The starting design is an antibody Fv set against a BON domain-containing protein from a Planctomycetales bacterium. All structures and binding outcomes here come from computational prediction, not from measurement.

Target: MTTHTDDAQSANLVRQTIDGSQLQAWSRAIDVKCEQGTATLRGTLPSYYYKQLLQTLIRDLPGIKRVDNFVEVRTK

Starting design: VH: EVQLEQSGAELMKPGASVKISCKATGYTFTDHMSEWIKQRPGHSLEWIGEIEIDIGYIYYNEKVKGKVTFTADASSNTAYMQLSSLTSEDSAVYYCARRNVQGTYWGQGTTLTVSS VL: DIELTQSPATLSVTPGDSVSLSCRASQSRFFLLHWYQQKSHESPRLLIKYATTRESGIPSRFSGSGSGTDFTLSINSVETEDFGVYFCQQDFAPPMTFGGGTKLDIK

A model of the two together, with the target as the first chain:
């Protein structure tokens, strides 16, 4: 049984990691949901570099088993 | 394969300005960050800042704010760094680099010497 | 700013020795930490990315370990071509920073 606390801790860690990183200028455009070790990412980023970086930042965080990256790249 | 070619060595007088170029070949533009790094003789590497050519995003290290200006020409895949009001403290090798999640590609370096 | 402290500053060894180089970060985070080699009059060369992943073409005698604040570059059986300066670097958050370097000298 996965507790609310485990998913909330994972989501907080993912959010803190994004907000503290070089992605901080775009962090408000990224939605994060965590359920049972799966991080689901949605929103927009301005380049493919940032989309790939986002996945790289979180894939090895404690509690993360899988990353589903649905972020769209929009160059404006 | 990404290859970075920097402009040649510069000998400058105090108070002048200089512009160093960094041209990339063998590359598609969409997944790299352009960076500039300074290394004075006998010192470690000092990160100057970065530019994302396609979106115009620029970050300057606070230590060099007001000294350095980044520009780029996306059509020629060339990044530029201008240093102004040169002093002897600006004498160094300057590297450009292109970073993505797979690694970082470095230019050959440009030696800048500032002397009276 | 994330400060990286490398030790020792200089390490004198005989070819064939095994060595460990240390890099300590001022903050406990899940860093994007990388190791570079620089020989005289050359650009830095990427050895290890993401603390543990060897770059393509880098000999297997090089390995990286560590997490949090403490990171190690290990060189098994040093060869004469390995002498030079080794830097750690983080690109997690700007300003990106480098360690002060460890010089690997022949004894």
């Amino acid at each position: 049984m996965t507790t609310h606390t485990d998913d909330a801790q994972s989501a907080n860690l993912v959010r803190q990691t994004i907000d503290g990183s070089q992605l901080q200028a775009w962090s408000r455009a990224i939605d994060v949901k965590c359920e049972q070790g799966t991080a689901t990412l949605r929103g927009t980023l301005p380049s493919y570099y940032y989309k790939q970086l986002l996945q790289t930042l979180i894939r090895d965080l404690p509690g993360i088993k899988r990353v589903d990256n649905f972020v769209e790249v929009r160059t404006k | 394969e990404v290859q970075l070619e920097q402009s040649g060595a510069e000998l400058m007088k105090p108070g002048a300005s200089v512009k160093i170029s960094c041209k990339a070949t063998g590359y598609t533009f969409t997944d790299h960050m352009s960076e500039w790094i300074k290394q004075r003789p006998g010192h470690s590497l000092e990160w100057i800042g970065e530019i994302e050519i396609d979106i115009g995003y620029i970050y300057y290290n606070e230590k060099v704010k007001g000294k350095v200006t980044f520009t780029a020409d996306a059509s020629s895949n060339t990044a530029y760094m201008q240093l102004s009001s040169l002093t002897s403290e600006d004498s160094a090798v300057y590297y450009c680099a292109r970073r993505n999640v797979q690694g970082t590609y470095w230019g050959q370096g440009t030696t800048l010497t500032v002397s009276s | 700013d994330i400060e990286l402290t490398q030790s020792p500053a200089t390490l004198s060894v005989t070819p064939g020795d095994s060595v460990s180089l240390s890099c300590r970060a001022s903050q406990s985070r899940f860093f994007l930490l990388h190791w570079y080699q620089q020989k005289s009059h050359e650009s830095p060369r990427l050895l290890i990315k993401y603390a543990t992943t060897r770059e393509s073409g880098i000999p297997s005698r090089f390995s990286g370990s560590g997490s949090g604040t403490d990171f190690t570059l290990s060189i098994n059986s040093v060869e004469t071509e390995d002498f030079g300066v080794y830097f750690c670097q983080q690109d997690f958050a700007p300003p990106m920073t480098f360690g002060g370097g460890t010089k690997l000298d022949i004894k």

Residues are numbered sequentially along each chain. The heavy chain sits mainly against the target helix bearing Y49, Y50, Q52 and L53. The light chain covers target T56, L57 and L61 and, through CDR-L3, the stretch from T17 to Q22. Each variant is made from and compared with the parent, the best design up to that point.

## Variant 1

Heavy-chain N100 grazes target Y49, while light-chain D91 makes a backbone hydrogen bond to target Q22 and P94 rests against it. What follows from heavy-chain N100V with light-chain D91T and P94T?

The variant ranks far worse, and its position on the target is uncertain. All three new side chains branch near the backbone and may strain their loops, but their effects cannot be separated.

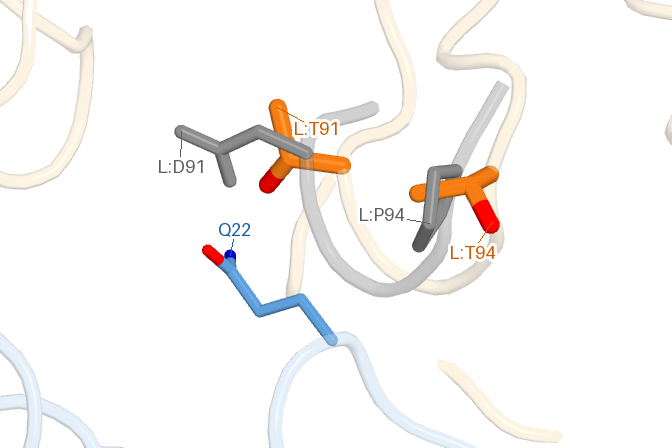
Light-chain P94T and D91T are overlaid on the parent's pose near target Q22, with old side chains gray, new ones orange and target residues blue. These views use one predicted model apiece and draw its polar contacts as dashes; a bond that most other predictions lack is treated as absent in the text.

## Variant 2

Heavy-chain D31 lightly brushes target Y48, Y49 and Q52, and light-chain F30 lies against target L13, L61 and P62. How does heavy-chain D31F with light-chain F30Y fare?

Predicted affinity decreases sharply, and no reliable binding arrangement emerges. The added ring may crowd the helix, or the tyrosine hydroxyl may sit poorly among nonpolar neighbors.

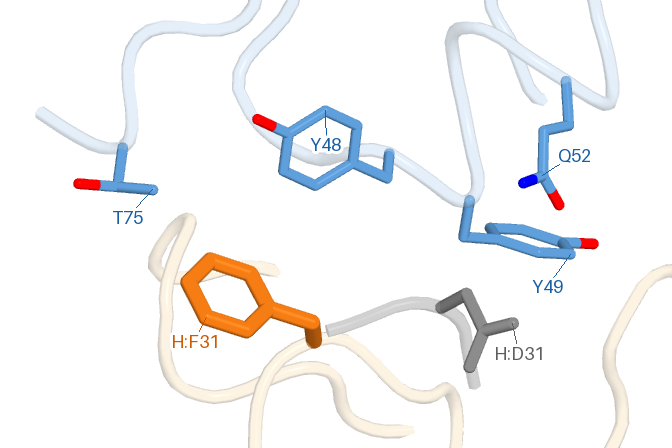
Heavy-chain D31F is overlaid on the parent's pose beside target Y48, Y49, Q52 and T75.

## Variant 3

Heavy-chain R99 hydrogen-bonds to target Q22 and Y49, and light-chain L32 touches target L57. What happens with heavy-chain R99I and light-chain L32V?

This variant is predicted to bind far worse and cannot be placed with confidence. Isoleucine cannot reproduce arginine's side-chain hydrogen bonds, and valine has less reach than leucine, so either could contribute.

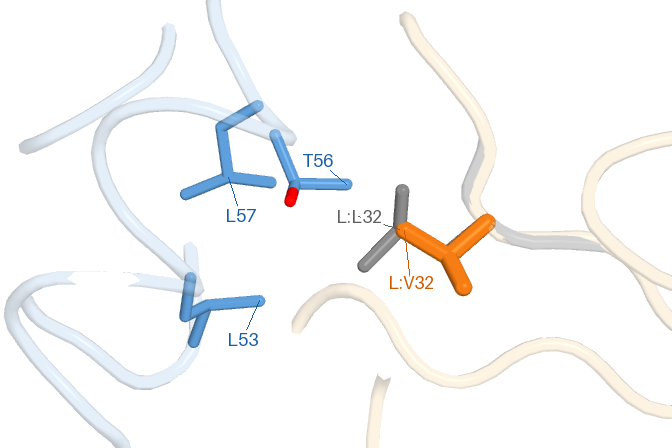
Light-chain L32V is overlaid on the parent's pose near target L53, T56 and L57.

## Variant 4

Light-chain F30 meets target L13, L61 and P62, and light-chain P94 meets target Q22. Where does the pairing of F30N and P94E rank?

It ranks far worse, with no dependable pose. Asparagine puts a polar amide beside a nonpolar patch, while glutamate adds a charge that may be costly to bury.

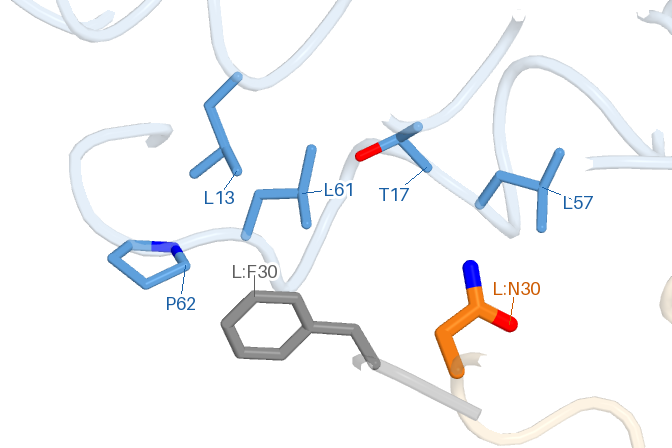
Light-chain F30N is shown with target L13, T17, L57, L61 and P62.

## Variant 5

Heavy-chain M33 lies against target Y49 and Y50. Light-chain F30 still covers target L13, L61 and P62, and P94 touches target Q22. What comes of heavy-chain M33V with light-chain F30I and P94Y?

Predicted affinity increases, and this variant becomes the parent. Heavy-chain V33 keeps only the contact with target Y49. Light-chain I30 has no lasting contact, but neighboring F31 now meets target L61. Light-chain Y94 rests against target Q22 and hydrogen-bonds to target Y50. A ring with a polar tip plausibly suits this spot by bridging the two, though the gain belongs to the mutations as a set.

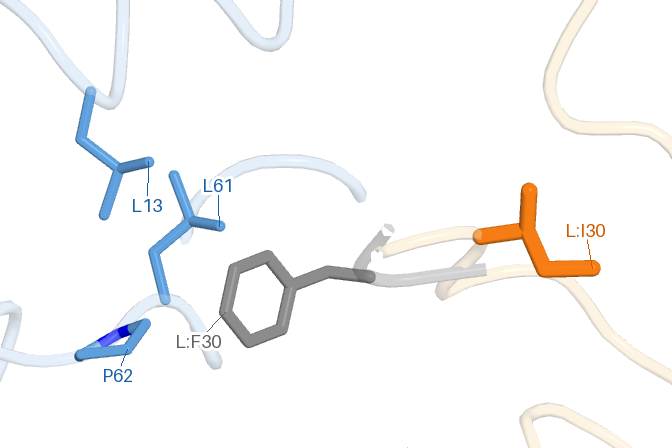
Light-chain F30I is shown with target L13, L61 and P62.

## Variant 6

In the parent, heavy-chain E52 hydrogen-bonds to target S47, and light-chain A93 sits against target S21. What is the effect of heavy-chain E52V with light-chain A93E?

The result ranks far worse, and its placement is unresolved. Valine cannot accept the serine's hydrogen bond, and glutamate may be too large or too charged for the alanine's place.

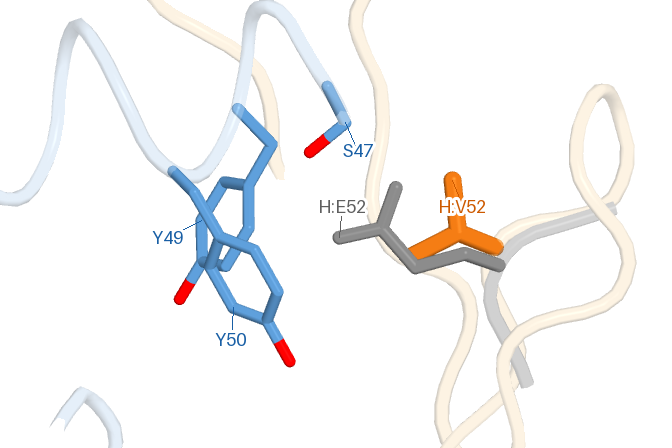
Heavy-chain E52V is overlaid on the parent's pose near target S47, Y49 and Y50.

## Variant 7

Heavy-chain Y57 makes no consistent contact in this parent, while light-chain Y94 engages target Q22 and Y50. How do heavy-chain Y57W and light-chain Y94E change the prediction?

Predicted affinity decreases steeply, and no trustworthy pose is found. Glutamate at light-chain 94 has now appeared in two such variants, suggesting a poor fit there, although the bulky tryptophan may also interfere.

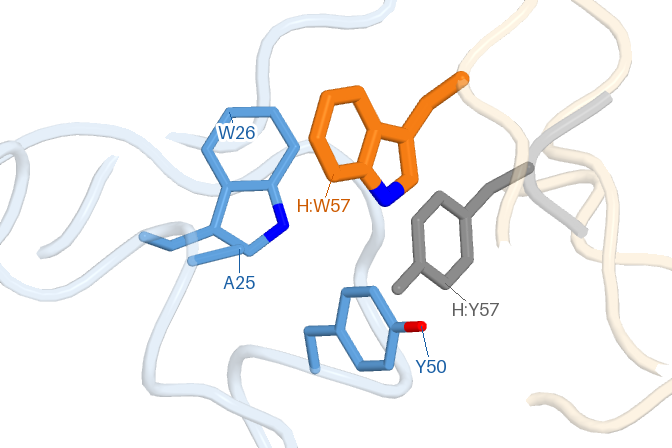
Heavy-chain Y57W is shown with target A25, W26 and Y50.

## Variant 8

Heavy-chain R99 hydrogen-bonds to target Y49, and the ring of light-chain Y50 lies against target T56. What do heavy-chain R99S and light-chain Y50Q do together?

The pair is predicted to bind far worse. Heavy-chain S99 only skims target Y49, and light-chain Q50 hydrogen-bonds to target R59 instead of covering T56. Target S47 also loses its bond to heavy-chain E52, and target S21 its contact with light-chain A93. The new bond apparently cannot replace arginine's reach and the ring's broad surface.

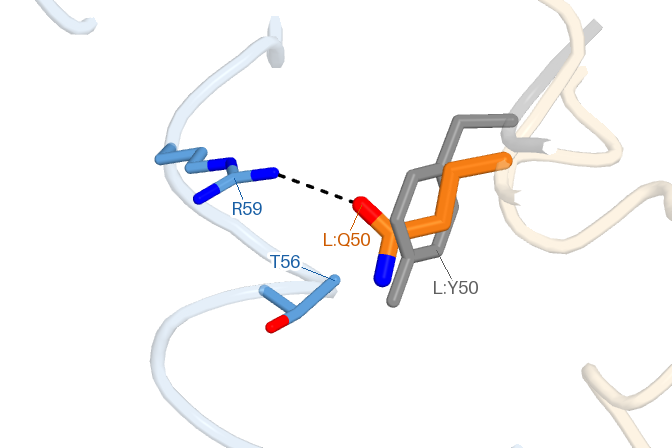
Light-chain Y50Q is shown with target T56 and R59.

## Variant 9

Heavy-chain Y57 has no regular partner on the target, and light-chain F31 touches target L61. How does heavy-chain Y57L with light-chain F31H compare?

It ranks better and takes over as the parent. Heavy-chain L57 nestles against target W26 and Y50, while light-chain H31 touches target L57 and hydrogen-bonds to its backbone. Leucine may fit beside the aromatic rings more readily than a larger residue, and histidine offers hydrogen bonding that phenylalanine lacks. Either or both could account for the gain.

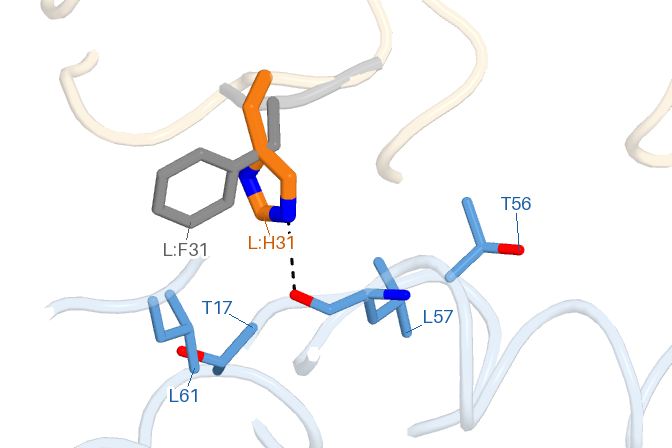
Light-chain F31H is shown with target T17, T56, L57 and L61.

## Variant 10

Heavy-chain V33 rests against target Y49, which heavy-chain N100 only grazes. What is expected of V33A with N100T?

The variant is predicted to bind far worse. Heavy-chain A33 loses touch with the target, and T100 remains marginal. Heavy-chain R99 now leans on target Y49 and light-chain L32 on target L53, but contacts with target S47, T17 and S21 drop away. Alanine may be too small to support the target's tyrosine, letting the interface shift.

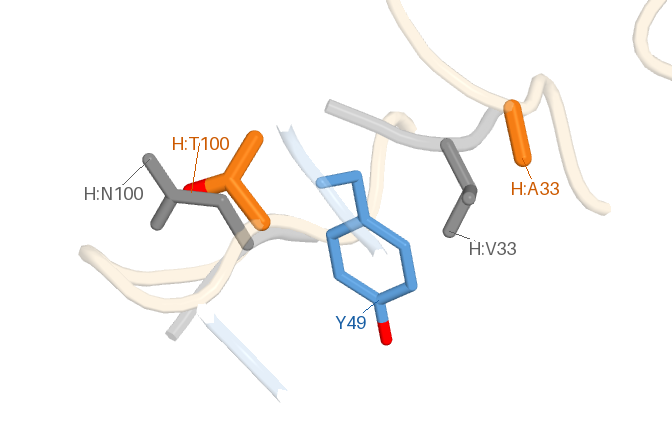
Heavy-chain V33A and N100T are shown with target Y49.

## Variant 11

Light-chain D91 makes a backbone hydrogen bond to target Q22, and light-chain A93 touches target S21. Where do D91L and A93N leave the design?

It ranks worse than the parent. Light-chain L91 retains the backbone bond. Light-chain N93 stays against target S21 and hydrogen-bonds to Q24 and the backbone of G20 and Q22, while light-chain Y94 gains a bond to target Q22. These contacts do not explain the decline, but they show that extra hydrogen bonds need not improve a prediction.

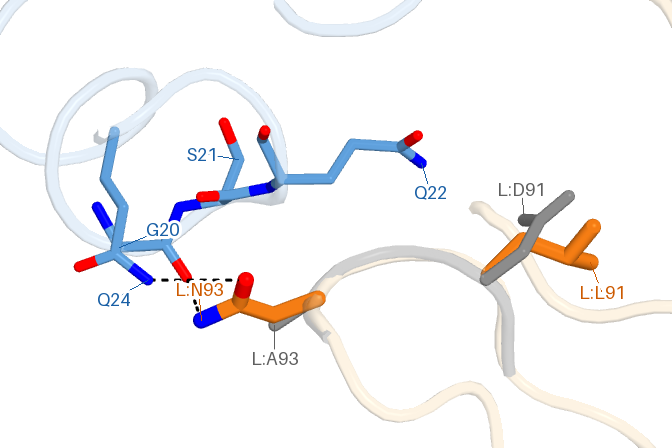
Light-chain A93N and D91L are shown with target G20, S21, Q22 and Q24.

## Variant 12

Heavy-chain V101 sits against target Q52 and L53, and light-chain L32 against target L57. What results from heavy-chain V101A with light-chain L32I?

Predicted affinity decreases greatly. Heavy-chain A101 reaches target Q52 but not L53. Light-chain I32 still touches target L57, yet neighboring H31 loses its hold on that residue and meets target L61 instead. Trimming valine probably leaves a nonpolar gap, and isoleucine's different branching may displace its neighbor.

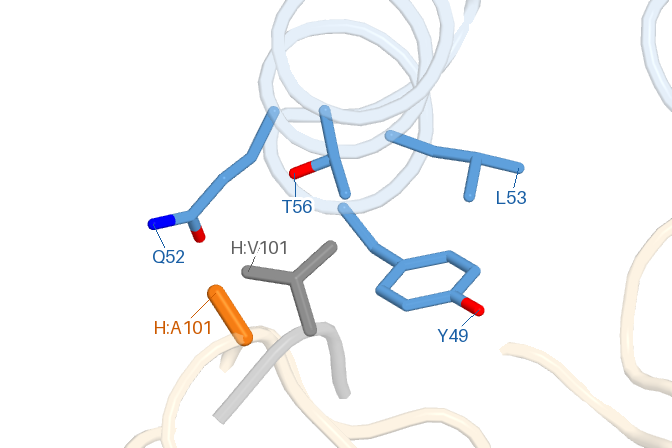
Heavy-chain V101A is shown with target Y49, Q52, L53 and T56.

## Variant 13

Heavy-chain E52 hydrogen-bonds to target S47, and heavy-chain N100 makes glancing contact with target Y49. How does E52G with N100Y rank?

It ranks far worse. Heavy-chain G52 has no stable contact, and Y100 engages no more than asparagine does. Heavy-chain D31 settles against target S47, and R99 and V101 against target Y49, while contacts with target T75, L53 and S21 are lost. Without glutamate's bond the heavy chain may slip, though the added ring could also push it.

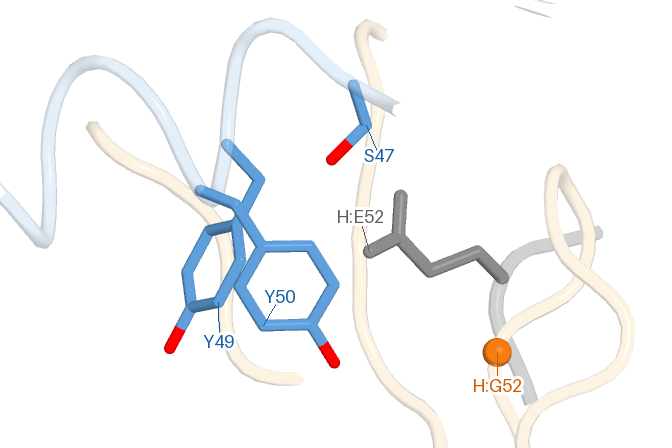
Heavy-chain E52G is shown with target S47, Y49 and Y50.

## Variant 14

Light-chain L32 touches target L57, and light-chain M96 lies against target Q22. What happens when L32M and M96L exchange their residue types?

This variant is predicted to bind better and becomes the parent. Light-chain M32 keeps the contact with target L57, L96 only brushes target Q22, and Y94 gains a hydrogen bond to that glutamine. Heavy-chain L57 parts from target W26. Flexible methionine may fit better than branched side chains, or leucine may give Q22 room, but neither mutation is tested alone.

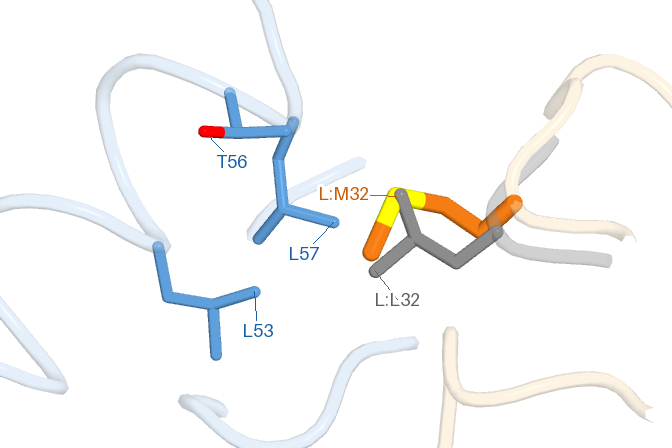
Light-chain L32M is shown with target L53, T56 and L57.

## Variant 15

Heavy-chain V101 contacts target Q52 and L53, whereas heavy-chain Q102 has no persistent contact. What is the outcome of V101T with Q102E?

Predicted affinity decreases markedly. Heavy-chain T101 touches target Q52 and T56 but leaves L53, and E102 stays unengaged. Heavy-chain I55 and L57 regain target P46 and W26 respectively, while heavy-chain D31 loses the parent's hydrogen bond to target Q52. Threonine resembles valine in shape, so its hydroxyl may be unwelcome beside the target's leucine, though the added charge could matter too.

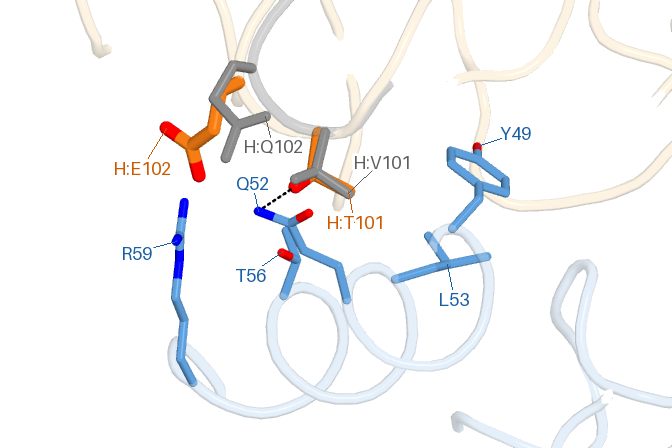
Heavy-chain V101T and Q102E are shown with target Y49, Q52, L53, T56 and R59.

## Variant 16

Heavy-chain V101 meets target Q52 and L53, and light-chain R29 has no settled contact. Light-chain F92 nestles among target T17, G20, S21 and L57, with a backbone-to-backbone hydrogen bond to Q22. How does heavy-chain V101S with light-chain R29K and F92W fare?

It ranks far worse and has no well-defined pose. Serine removes nonpolar bulk, and tryptophan may overfill the phenylalanine's niche. The lysine's part is unclear.

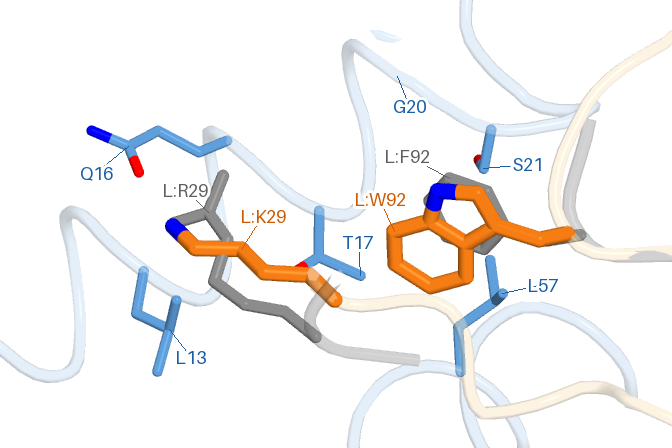
Light-chain F92W and R29K are overlaid on the parent's pose near target L13, Q16, T17, G20, S21 and L57.

## Variant 17

Heavy-chain R99 hydrogen-bonds to target Y49. Light-chain D91 and F92 make backbone bonds to target Q22, and the F92 ring lies among target T17, G20, S21 and L57. What follows from heavy-chain R99L with light-chain D91I and F92H?

The variant is predicted to bind far worse, with its placement in doubt. Leucine lacks arginine's bonding groups, isoleucine may distort CDR-L3, and histidine may be too polar for the niche.

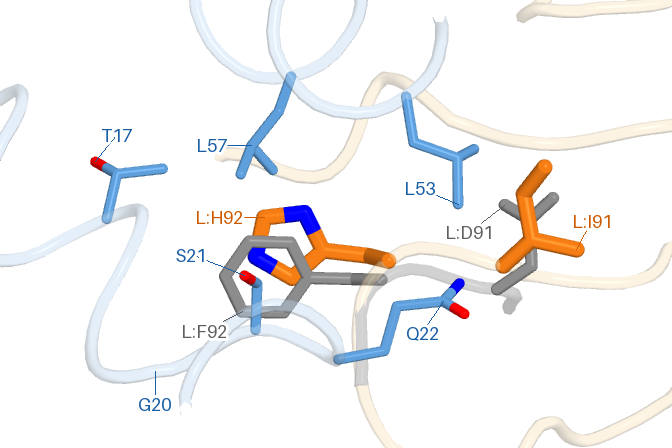
Light-chain F92H and D91I are shown with target T17, G20, S21, Q22, L53 and L57.

## The resulting design

Variant 14 is the best overall, ranking far better than the start and with a confidently predicted interface. It carries heavy-chain M33V and Y57L and light-chain F30I, F31H, L32M, P94Y and M96L.

Final design: VH: EVQLEQSGAELMKPGASVKISCKATGYTFTDHVSEWIKQRPGHSLEWIGEIEIDIGLIYYNEKVKGKVTFTADASSNTAYMQLSSLTSEDSAVYYCARRNVQGTYWGQGTTLTVSS VL: DIELTQSPATLSVTPGDSVSLSCRASQSRIHMLHWYQQKSHESPRLLIKYATTRESGIPSRFSGSGSGTDFTLSINSVETEDFGVYFCQQDFAYPLTFGGGTKLDIK

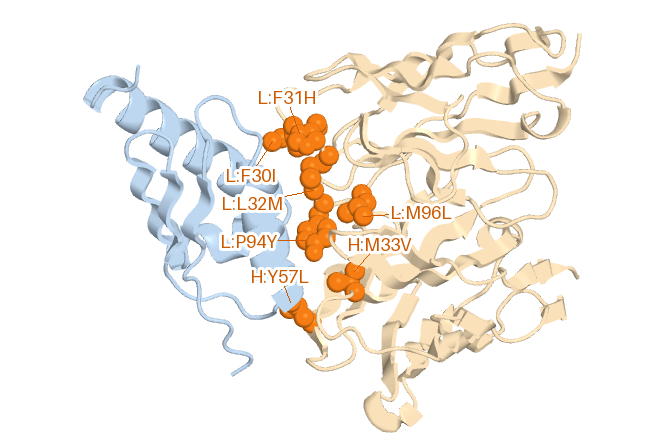
The whole final complex is shown with the target pale blue, the binder pale orange and side chains that differ from the start as orange spheres.

## What this target wants

Along the target helix, the predictions favor nonpolar contacts framed by hydrogen bonds. Heavy-chain V33 meets target Y49, L57 meets target Y50, and V101 covers target Q52 and L53, with I55 against nearby target T75. Polar heavy-chain D31, E52 and R99 bond to target Q52, S47 and Y49 respectively.

On the light chain, they favor flexible, nonpolar M32 against target L57 and aromatic Y50 against target T56. Around target Q22, they favor backbone bonds from light-chain D91 and F92, with the phenylalanine ring in its niche, small A93 beside target S21, and Y94 bridging target Q22 and Y50.

Because mutations always come in groups, the cautions are inferences. The predictions disfavor replacing heavy-chain E52 or R99, shrinking heavy-chain V33, and making heavy-chain V101 smaller or more polar. They also argue against replacing light-chain F92, putting valine or isoleucine at light-chain 32, and placing glutamate at light-chain 93 or 94.